Scientist: A tryptophan on a helix stands out at this site on 3'-5' exonuclease domain-containing protein 2, from Cytophagales.

The target is: MQPEQQPLFPEYISPEEVNALPLAHFEGKIVVITQPQHVAAAVAEIASQPVSGFDTETRPAFTRGESYNVSLVQLAIPDKVFLFRVNLCGLTPELTALFSSADTLKVGVALRDDIIGLQKLRPFEPAGFREIHDYVKDYGVRNTGLRKLAAILLGVRISKSQQTSNWENPVLTPNQLRYAATDAWVCLEMYRVLKEKGLVDDSD

The starting nanobody, numbered sequentially along its chain, is: QVQLQESGGGLVQPGGSLRLSCAASGDISSVNYLGWYRQSPGKQRELVATINNNGYASHVYSVKGRFTISRENAKNAWYLQMNSLKPEDTGVYYCHAFELGTPSSWGQGTQVTVSS

The two are predicted to dock like this:
């Protein structure tokens, strides 16, 4: 019996092929939340959408024995990305309620580590999280990393220039804001292309 | 966001050929995916073929070897060459453009009928 769909995507992509792709970044509105009293309104706006793109950032540890908590949570909706500086506003009950809701999807890449990191800040039962690679693994896509998946699924490259920057800086730079917003936004865009191709289960 | 117009549909005998064209109102060179979908009677719209911004063409199994998607950026157009047509290929064919950060564009559809 032959496969139902062949081959919708390349199985892998070389570094040379990625480098030839056009650079993409998020160009919409970025909303930075640093105060706990602003979280509820932002969460309500995110929850009004059926799906959001999700990612986190943590200050990198460069010295043995160092570790840091998640300090940034990104949630992307159409035309807007919310950046919650949870080291400043906290991982509030409104945020954990969002992460426990099966009624709103949070789509991302390598979610297990992100969820564990958030659970260290405040316990919650995760629901509604969807791993982008799970939609394409049965079509032979081998790469699971964000940059490779964006290249394969969207035909773009995205910068990793801020990946190891300090996400606990008192004021995040414009480059850090754009980087973090882009990571969550491309997860949403990957979900959208997969949904339009019919690769997303309606029962999700 | 570009506006899309299909042409080239019609009535054809089994085993025959048609060439669908999609004309876009603007530049398509940066559009991430250009595609063709179809909706058969009583079914949901389904993917037929796509071509991405770096030229990777993809066809669903049921049309592989019979249909070929291509693009012509200079004319802001893309095509679906449909050979060896079968009655099950009957449906309304829609051209489609996916661009990052913008709602996808769809044409109005063109009827393809393959009748014995």
């Amino acid at each position: 019996m032959q496969p139902e769909q062949q081959p919708l995507f390349p199985e892998y992509i070389s570094p040379e092929e990625v480098n030839a792709l056009p650079l993409a970044h998020f160009e919409g509105k970025i909303v930075v939340i640093t105060q706990p009293q602003h979280v509820a309104a932002a969460v309500a706006e995110i929850a009004s959408q059926p799906v959001s793109g999700f990612d986190t950032e943590t200050r990198p540890a460069f010295t043995r024995g160092e570790s840091y908590n998640v300090s940034l949570v990104q949630l992307a909706i159409p035309d807007k990305v919310f950046l919650f500086r949870v080291n400043l506003c906290g991982l509030t009950p409104e945020l954990t309620a969002l992460f426990s809701s099966a009624d709103t999807l949070k789509v991302g890449v390598a979610l297990r580590d992100d969820i564990i990191g958030l659970q260290k800040l405040r316990p919650f039962e995760p629901a509604g999280f969807r791993e982008i690679h799970d939609y394409v693994k049965d079509y032979g896509v081998r790469n699971t990393g964000l940059r490779k998946l964006a290249a394969i699924l969207l035909g773009v490259r995205i910068s990793k220039s801020q990946q190891t920057s300090n996400w606990e800086n008192p004021v995040l730079t414009p480059n850090q804001l754009r980087y973090a917003a882009t990571d969550a936004w491309v997860c949403l865009e990957m979900y959208r292309v997969l949904k339009e191709k019919g690769l997303v289960d309606d029962s999700d | 966001q570009v506006q899309l117009q299909e042409s080239g549909g019609g009535l054809v005998q089994p085993g025959g050929s048609l060439r669908l064209s999609c004309a876009a109102s603007g530049d398509i060179s940066s559009v991430n995916y250009l595609g063709w979908y179809r909706q058969s009677p009583g079914k949901q719209r389904e993917l037929v073929a796509t071509i991405n911004n770096n030229g990777y063409a993809s066809h669903v199994y049921s049309v592989k070897g019979r249909f070929t998607i291509s693009r012509e950026n200079a004319k802001n157009a893309w095509y679906l060459q449909m050979n060896s047509l079968k009655p099950e290929d009957t449906g309304v064919y829609y051209c489609h453009a996916f661009e990052l950060g913008t709602p996808s564009s769809w044409g109005q559809g063109t009827q393809v009928t393959v009748s014995s």

How do they meet?

Colleague: The binder's CDR3 lies against that tryptophan, W185, and the target's L154, E189 and R192, while CDR2 meets the target loop from P7 to P10. All structures and binding effects here are computed, not measured.

Scientist: Which way do the binder mutations Y56D, S58N and T102F together shift affinity?

Colleague: Sharply downward, by prediction, with no reliable pose. In the starting design, Y56 packs on target F9 and P10 and hydrogen-bonds to P7's backbone, S58 rests on target L8, and T102's backbone bonds to target R192. Aspartate probably suits that nonpolar loop poorly, but no single mutation can be blamed.

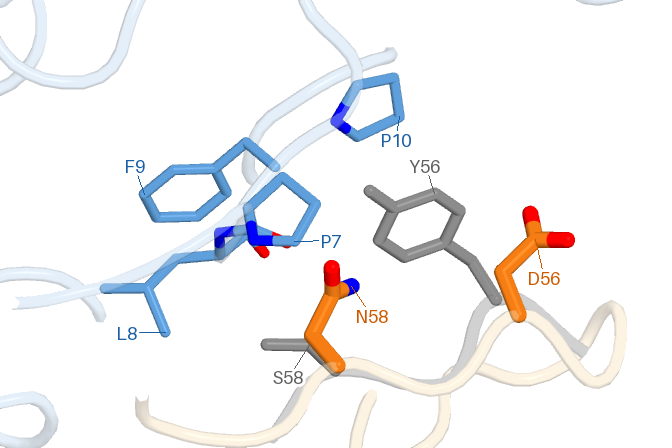
Y56D and S58N are laid onto the earlier pose near target P7 to P10, with old side chains gray, new ones orange and target residues blue. Throughout, dashed lines are the polar contacts of just the one model drawn; the text goes by what most predictions agree on, which may be fewer bonds.

Scientist: Is Y56H with L100R a gain or a loss?

Colleague: Seemingly a large loss, as the model cannot place this design with confidence. Binder L100 normally lies against target L154, V156, W185 and E189. Arginine would bring a charge into that mostly hydrophobic patch, near the target's positive R192, while histidine shrinks the ring at 56. Either could be responsible.

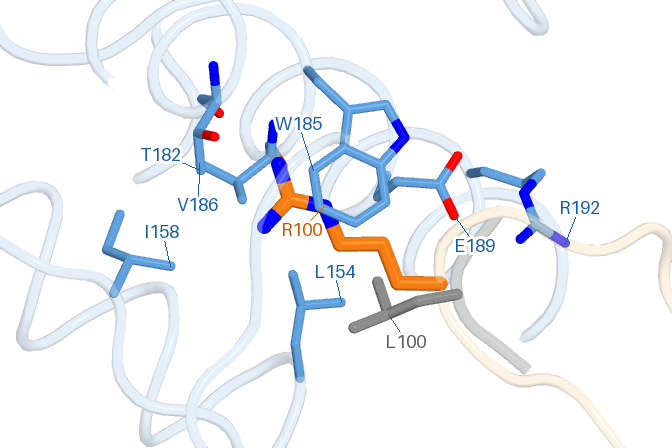
L100R is laid onto the earlier pose among target L154, W185, E189 and R192.

Scientist: Is binding preserved, improved or reduced after Y33W, in CDR1?

Colleague: Improved, the prediction says. Tyrosine packs on target L153, V193 and K197. Tryptophan keeps the latter two and the hydrogen bond to L153's backbone, but trades packing on L153 for F9. Binder Y56 also gains a bond to F9's backbone, so the larger ring may help engage that loop. This becomes the working design.

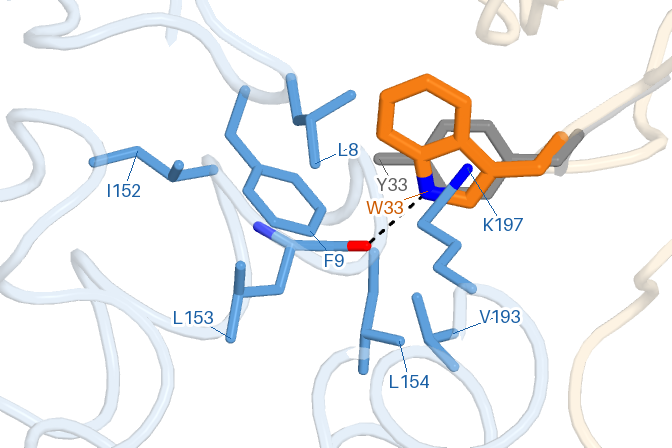
Y33W is shown with target F9, L153, V193 and K197.

Scientist: In which direction does L100Y move affinity?

Colleague: Far downward, as modelled, leaving no trustworthy pose. This mutation comes alone, so it implicates position 100 directly. I infer that the spot leucine fills between target L154, V156 and W185 cannot accommodate a long, rigid ring with a polar tip.

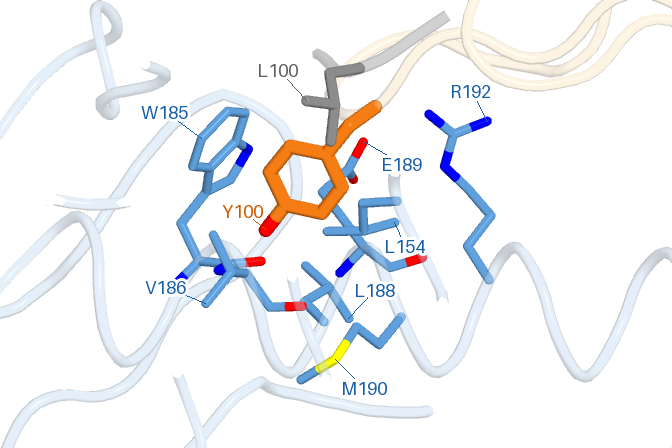
L100Y is laid onto the earlier pose near target L154, W185 and E189.

Scientist: Would you call W33I with S58G a gain or a loss?

Colleague: A predicted gain, and the pair joins the working design. Yet I33 only grazes target L153, L154 and V193, giving up tryptophan's packing and hydrogen bond. G58 loses serine's packing on target L8 and its bond to P7. Binder N32 and T50 lose hydrogen bonds too, while binder Y37, N54 and H59 gain packing on target K197, L21 and Q5, respectively. Smaller side chains may let the nanobody settle differently, though the contacts give no clear explanation.

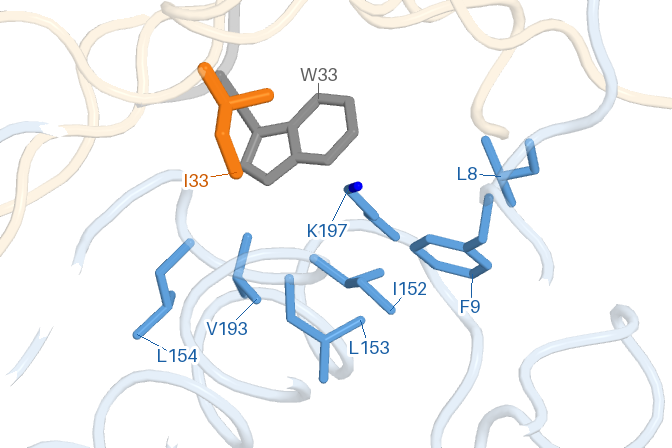
W33I is shown near target F9, L153, L154 and V193.

Scientist: Does T50V preserve, improve or reduce binding?

Colleague: It is expected to preserve it, so T50 stays. Threonine and valine are similar in shape, and both just brush target L8 and K197. The hydroxyl has already lost its bond to K197, so removing it probably costs little.

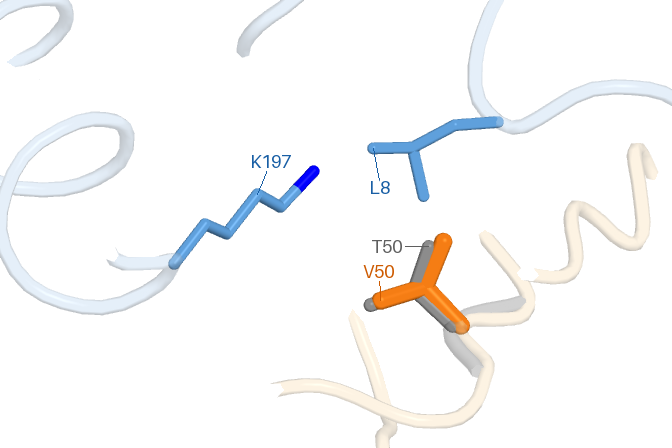
T50V is shown beside target L8 and K197.

Scientist: Where do N52M, L100V and T102R together take affinity?

Colleague: Upward, by prediction, and all three enter the working design. N52 has no steady contact, whereas methionine packs on target L154. V100 keeps leucine's hydrophobic partners, target L154, V156 and W185, but no longer packs on E189. R102 retains the backbone bond to target R192. Binder N32 also regains its bond to L154's backbone, and F98 adds packing on target E196. Better coverage of L154 is a plausible cause, but the credit belongs to the set.

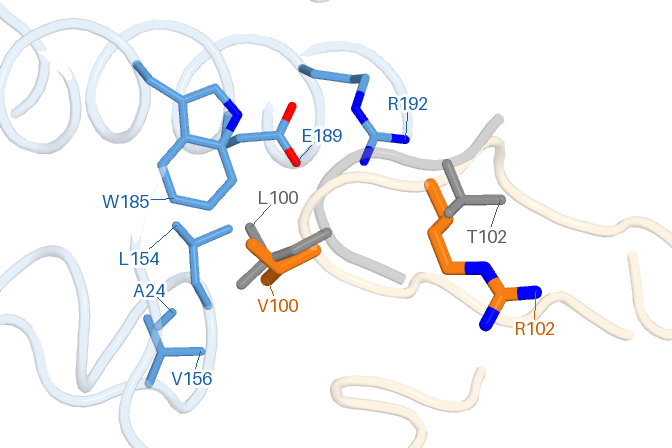
L100V and T102R are shown with target L154, V156, W185 and R192.

Scientist: Is E99F a gain or a loss, in your view?

Colleague: Seemingly neither; the predictions make it a wash, and E99 remains. Both residues bond to target R192 through their backbone. The side chain apparently faces away from the target, so swapping a charge for a ring matters little.

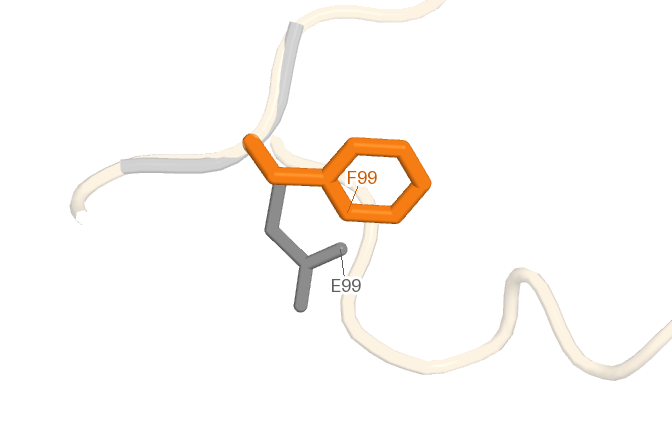
E99F is shown with no target residue close enough to draw.

Scientist: Is binding preserved, improved or reduced with V100D?

Colleague: Greatly reduced in the model, which finds no convincing pose. Aspartate would replace valine's hydrophobic packing with a negative charge, close to the target's own acidic E189. Burying that charge is probably costly. With the tyrosine result, this suggests position 100 needs both modest size and a nonpolar surface.

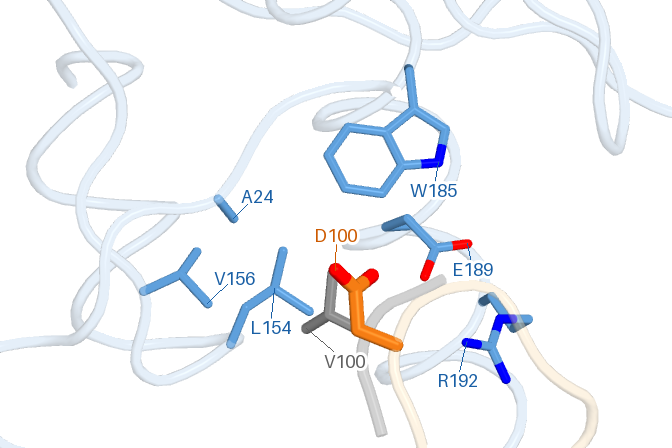
V100D is laid onto the earlier pose near target L154, V156, W185 and E189.

Scientist: Which direction do you predict for Y56V, G58P and G101N?

Colleague: Downward; affinity likely drops, so none is kept. N101 adds hydrogen bonds to target W185 and the backbones of H25 and E27, and P58 packs on target L8. But V56 holds only P10, where tyrosine packs on target Q6, P7, F9 and P10 and bonds to the loop's backbone. Binder H59 and F67 also lose their bonds to that loop. The weakened hold may outweigh the new contacts, although the mutations are not separated.

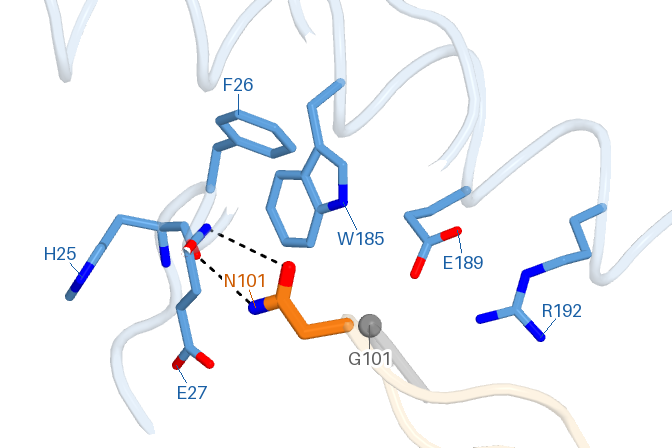
G101N is shown with target H25, E27, W185 and E189.

Scientist: Is restoring serine with G58S a gain or a loss?

Colleague: A wash, as computed, and G58 stays. Serine packs on target L8 and bonds to its backbone, where glycine hardly makes contact. However, binder H59 and F67 lose their backbone bonds to target Q6 and Q5, and N53 stops packing on target G155. These changes may cancel out.

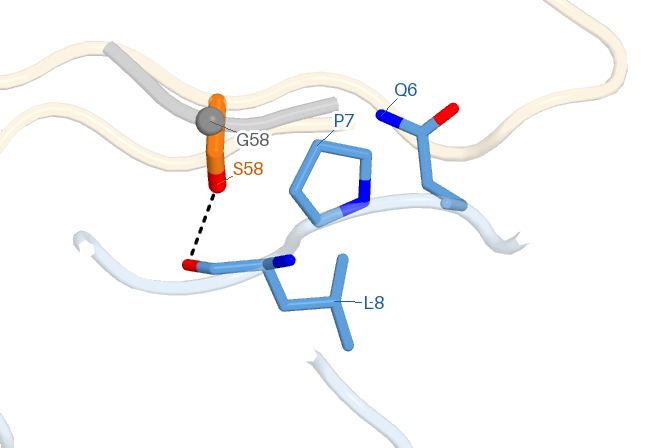
G58S is shown beside target Q6, P7 and L8.

Scientist: Does P103V preserve, improve or reduce binding?

Colleague: Binding is predicted to be preserved, and the working design is unchanged. Proline only skims target R192, and valine makes no steady contact. Neither side chain seems to contribute much, and proline's rigidity appears dispensable here.

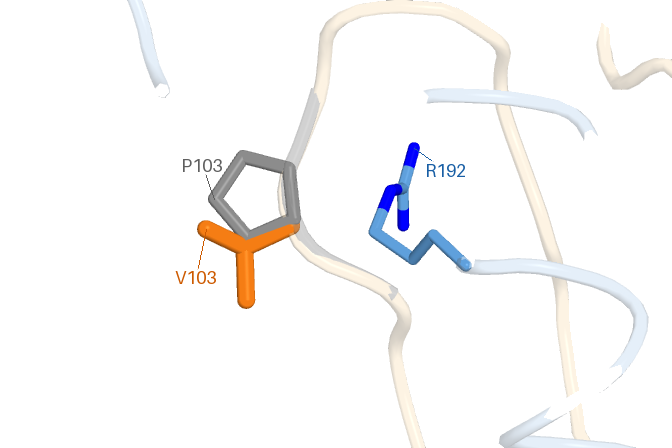
P103V is shown near target R192.

Scientist: Which way does N53S with G58F shift affinity?

Colleague: Downward, the model indicates, so the pair is dropped. Serine loses asparagine's packing and hydrogen bond at target G155, perhaps because it is too short. F58 gains packing on target L8, F9 and P10, but binder Y56 loses its contact with Q6 and its bond to P7, while bonding to target E17. Binder M52 also leaves target L154. The new ring may crowd Y56, though either mutation could cause the decline.

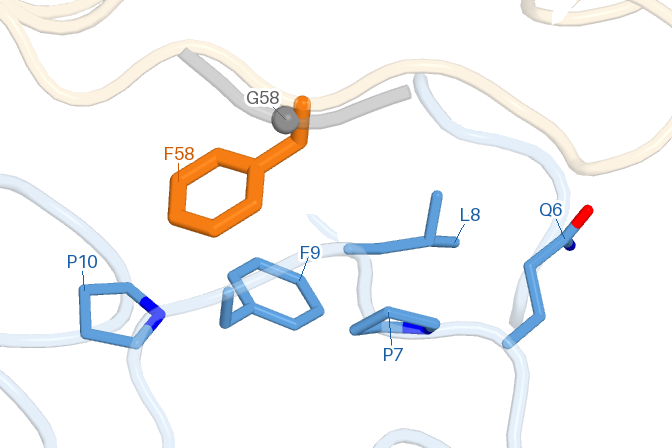
G58F is shown against the target loop from Q6 to P10.

Scientist: Would you count A57R as a gain or a loss?

Colleague: Seemingly neither, going by the predictions, so A57 remains. Alanine lightly touches target Q6 and P7. Arginine also approaches the acidic target E4, but forms no steady salt bridge. Binder M52 loses its packing on target L154 with no evident penalty, which cautions against crediting that contact too heavily.

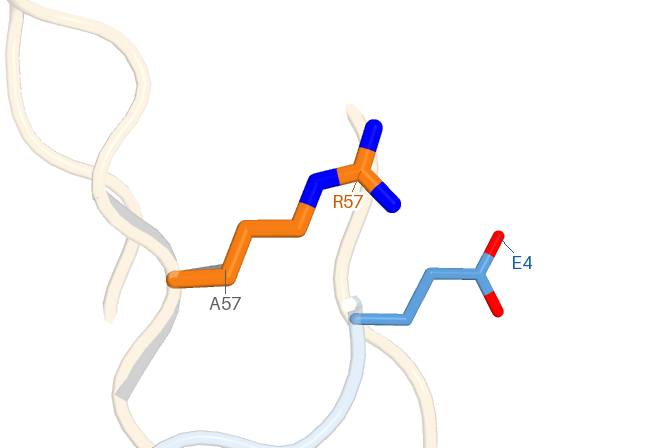
A57R is shown near target E4.

Scientist: Is binding preserved, improved or reduced after F98V, G101D and S104A?

Colleague: Heavily reduced, by prediction, and the nanobody adopts a different pose. F98 normally packs on target L154, R192, V193 and E196, G101's backbone bonds to E189, and S104 bonds to R192 and E196. Now V98 sits against target E16 and E17, and the other two have no steady contact. Removing a ring and a hydroxyl while adding an acid near E189 probably unseats CDR3, but their shares are unknown.

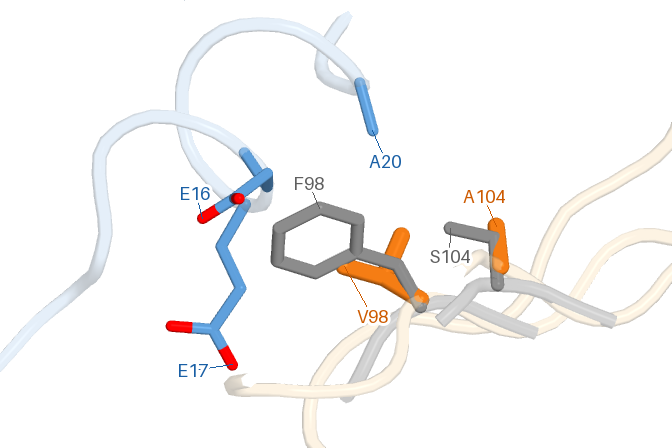
F98V and S104A are shown near target E16, E17 and A20, with the old binder laid onto the new pose.

Scientist: Which design comes out best overall?

Colleague: The working design, carrying Y33I, N52M, S58G, L100V and T102R. It has a confidently modelled interface and is predicted to bind far better than the start.

Its sequence is: QVQLQESGGGLVQPGGSLRLSCAASGDISSVNILGWYRQSPGKQRELVATIMNNGYAGHVYSVKGRFTISRENAKNAWYLQMNSLKPEDTGVYYCHAFEVGRPSSWGQGTQVTVSS

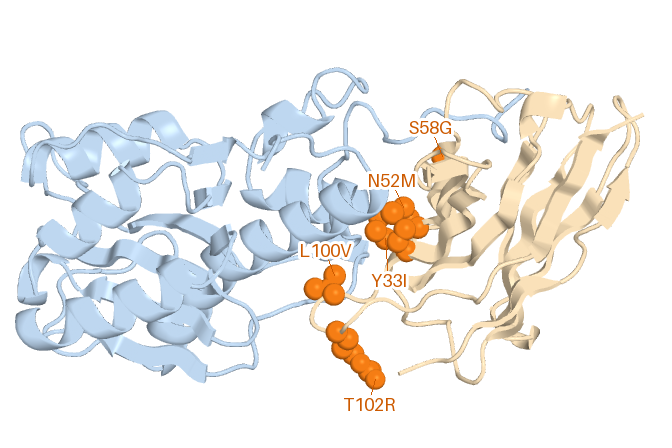
The whole final complex shows the target in pale blue, the binder in pale orange and side chains that differ from the start as orange spheres.

Scientist: What does this target want from a binder?

Colleague: The predictions most clearly favor a compact aliphatic residue, valine or leucine, at binder position 100, against target L154, V156 and W185. Tyrosine and aspartate are the ones to avoid there, and arginine is suspect.

They also favor keeping binder F98 on the target's helical face, with Y37, H96 and S104 bonding to target E196 and the CDR3 backbone bonding to E189 and R192. In CDR2, they favor Y56 on the target loop around F9, N53 at target G155, and a small glycine or serine at 58. The case for keeping F98, S104, Y56 and N53 rests on contacts and combined mutations, so it is less certain.

Binder position 33 accepts tryptophan or isoleucine, and positions 50, 57, 99 and 103 tolerate the swaps tried. Overall, the predictions favor holding both the target's helices and its N-terminal loop, and avoiding new contacts that come at the expense of either.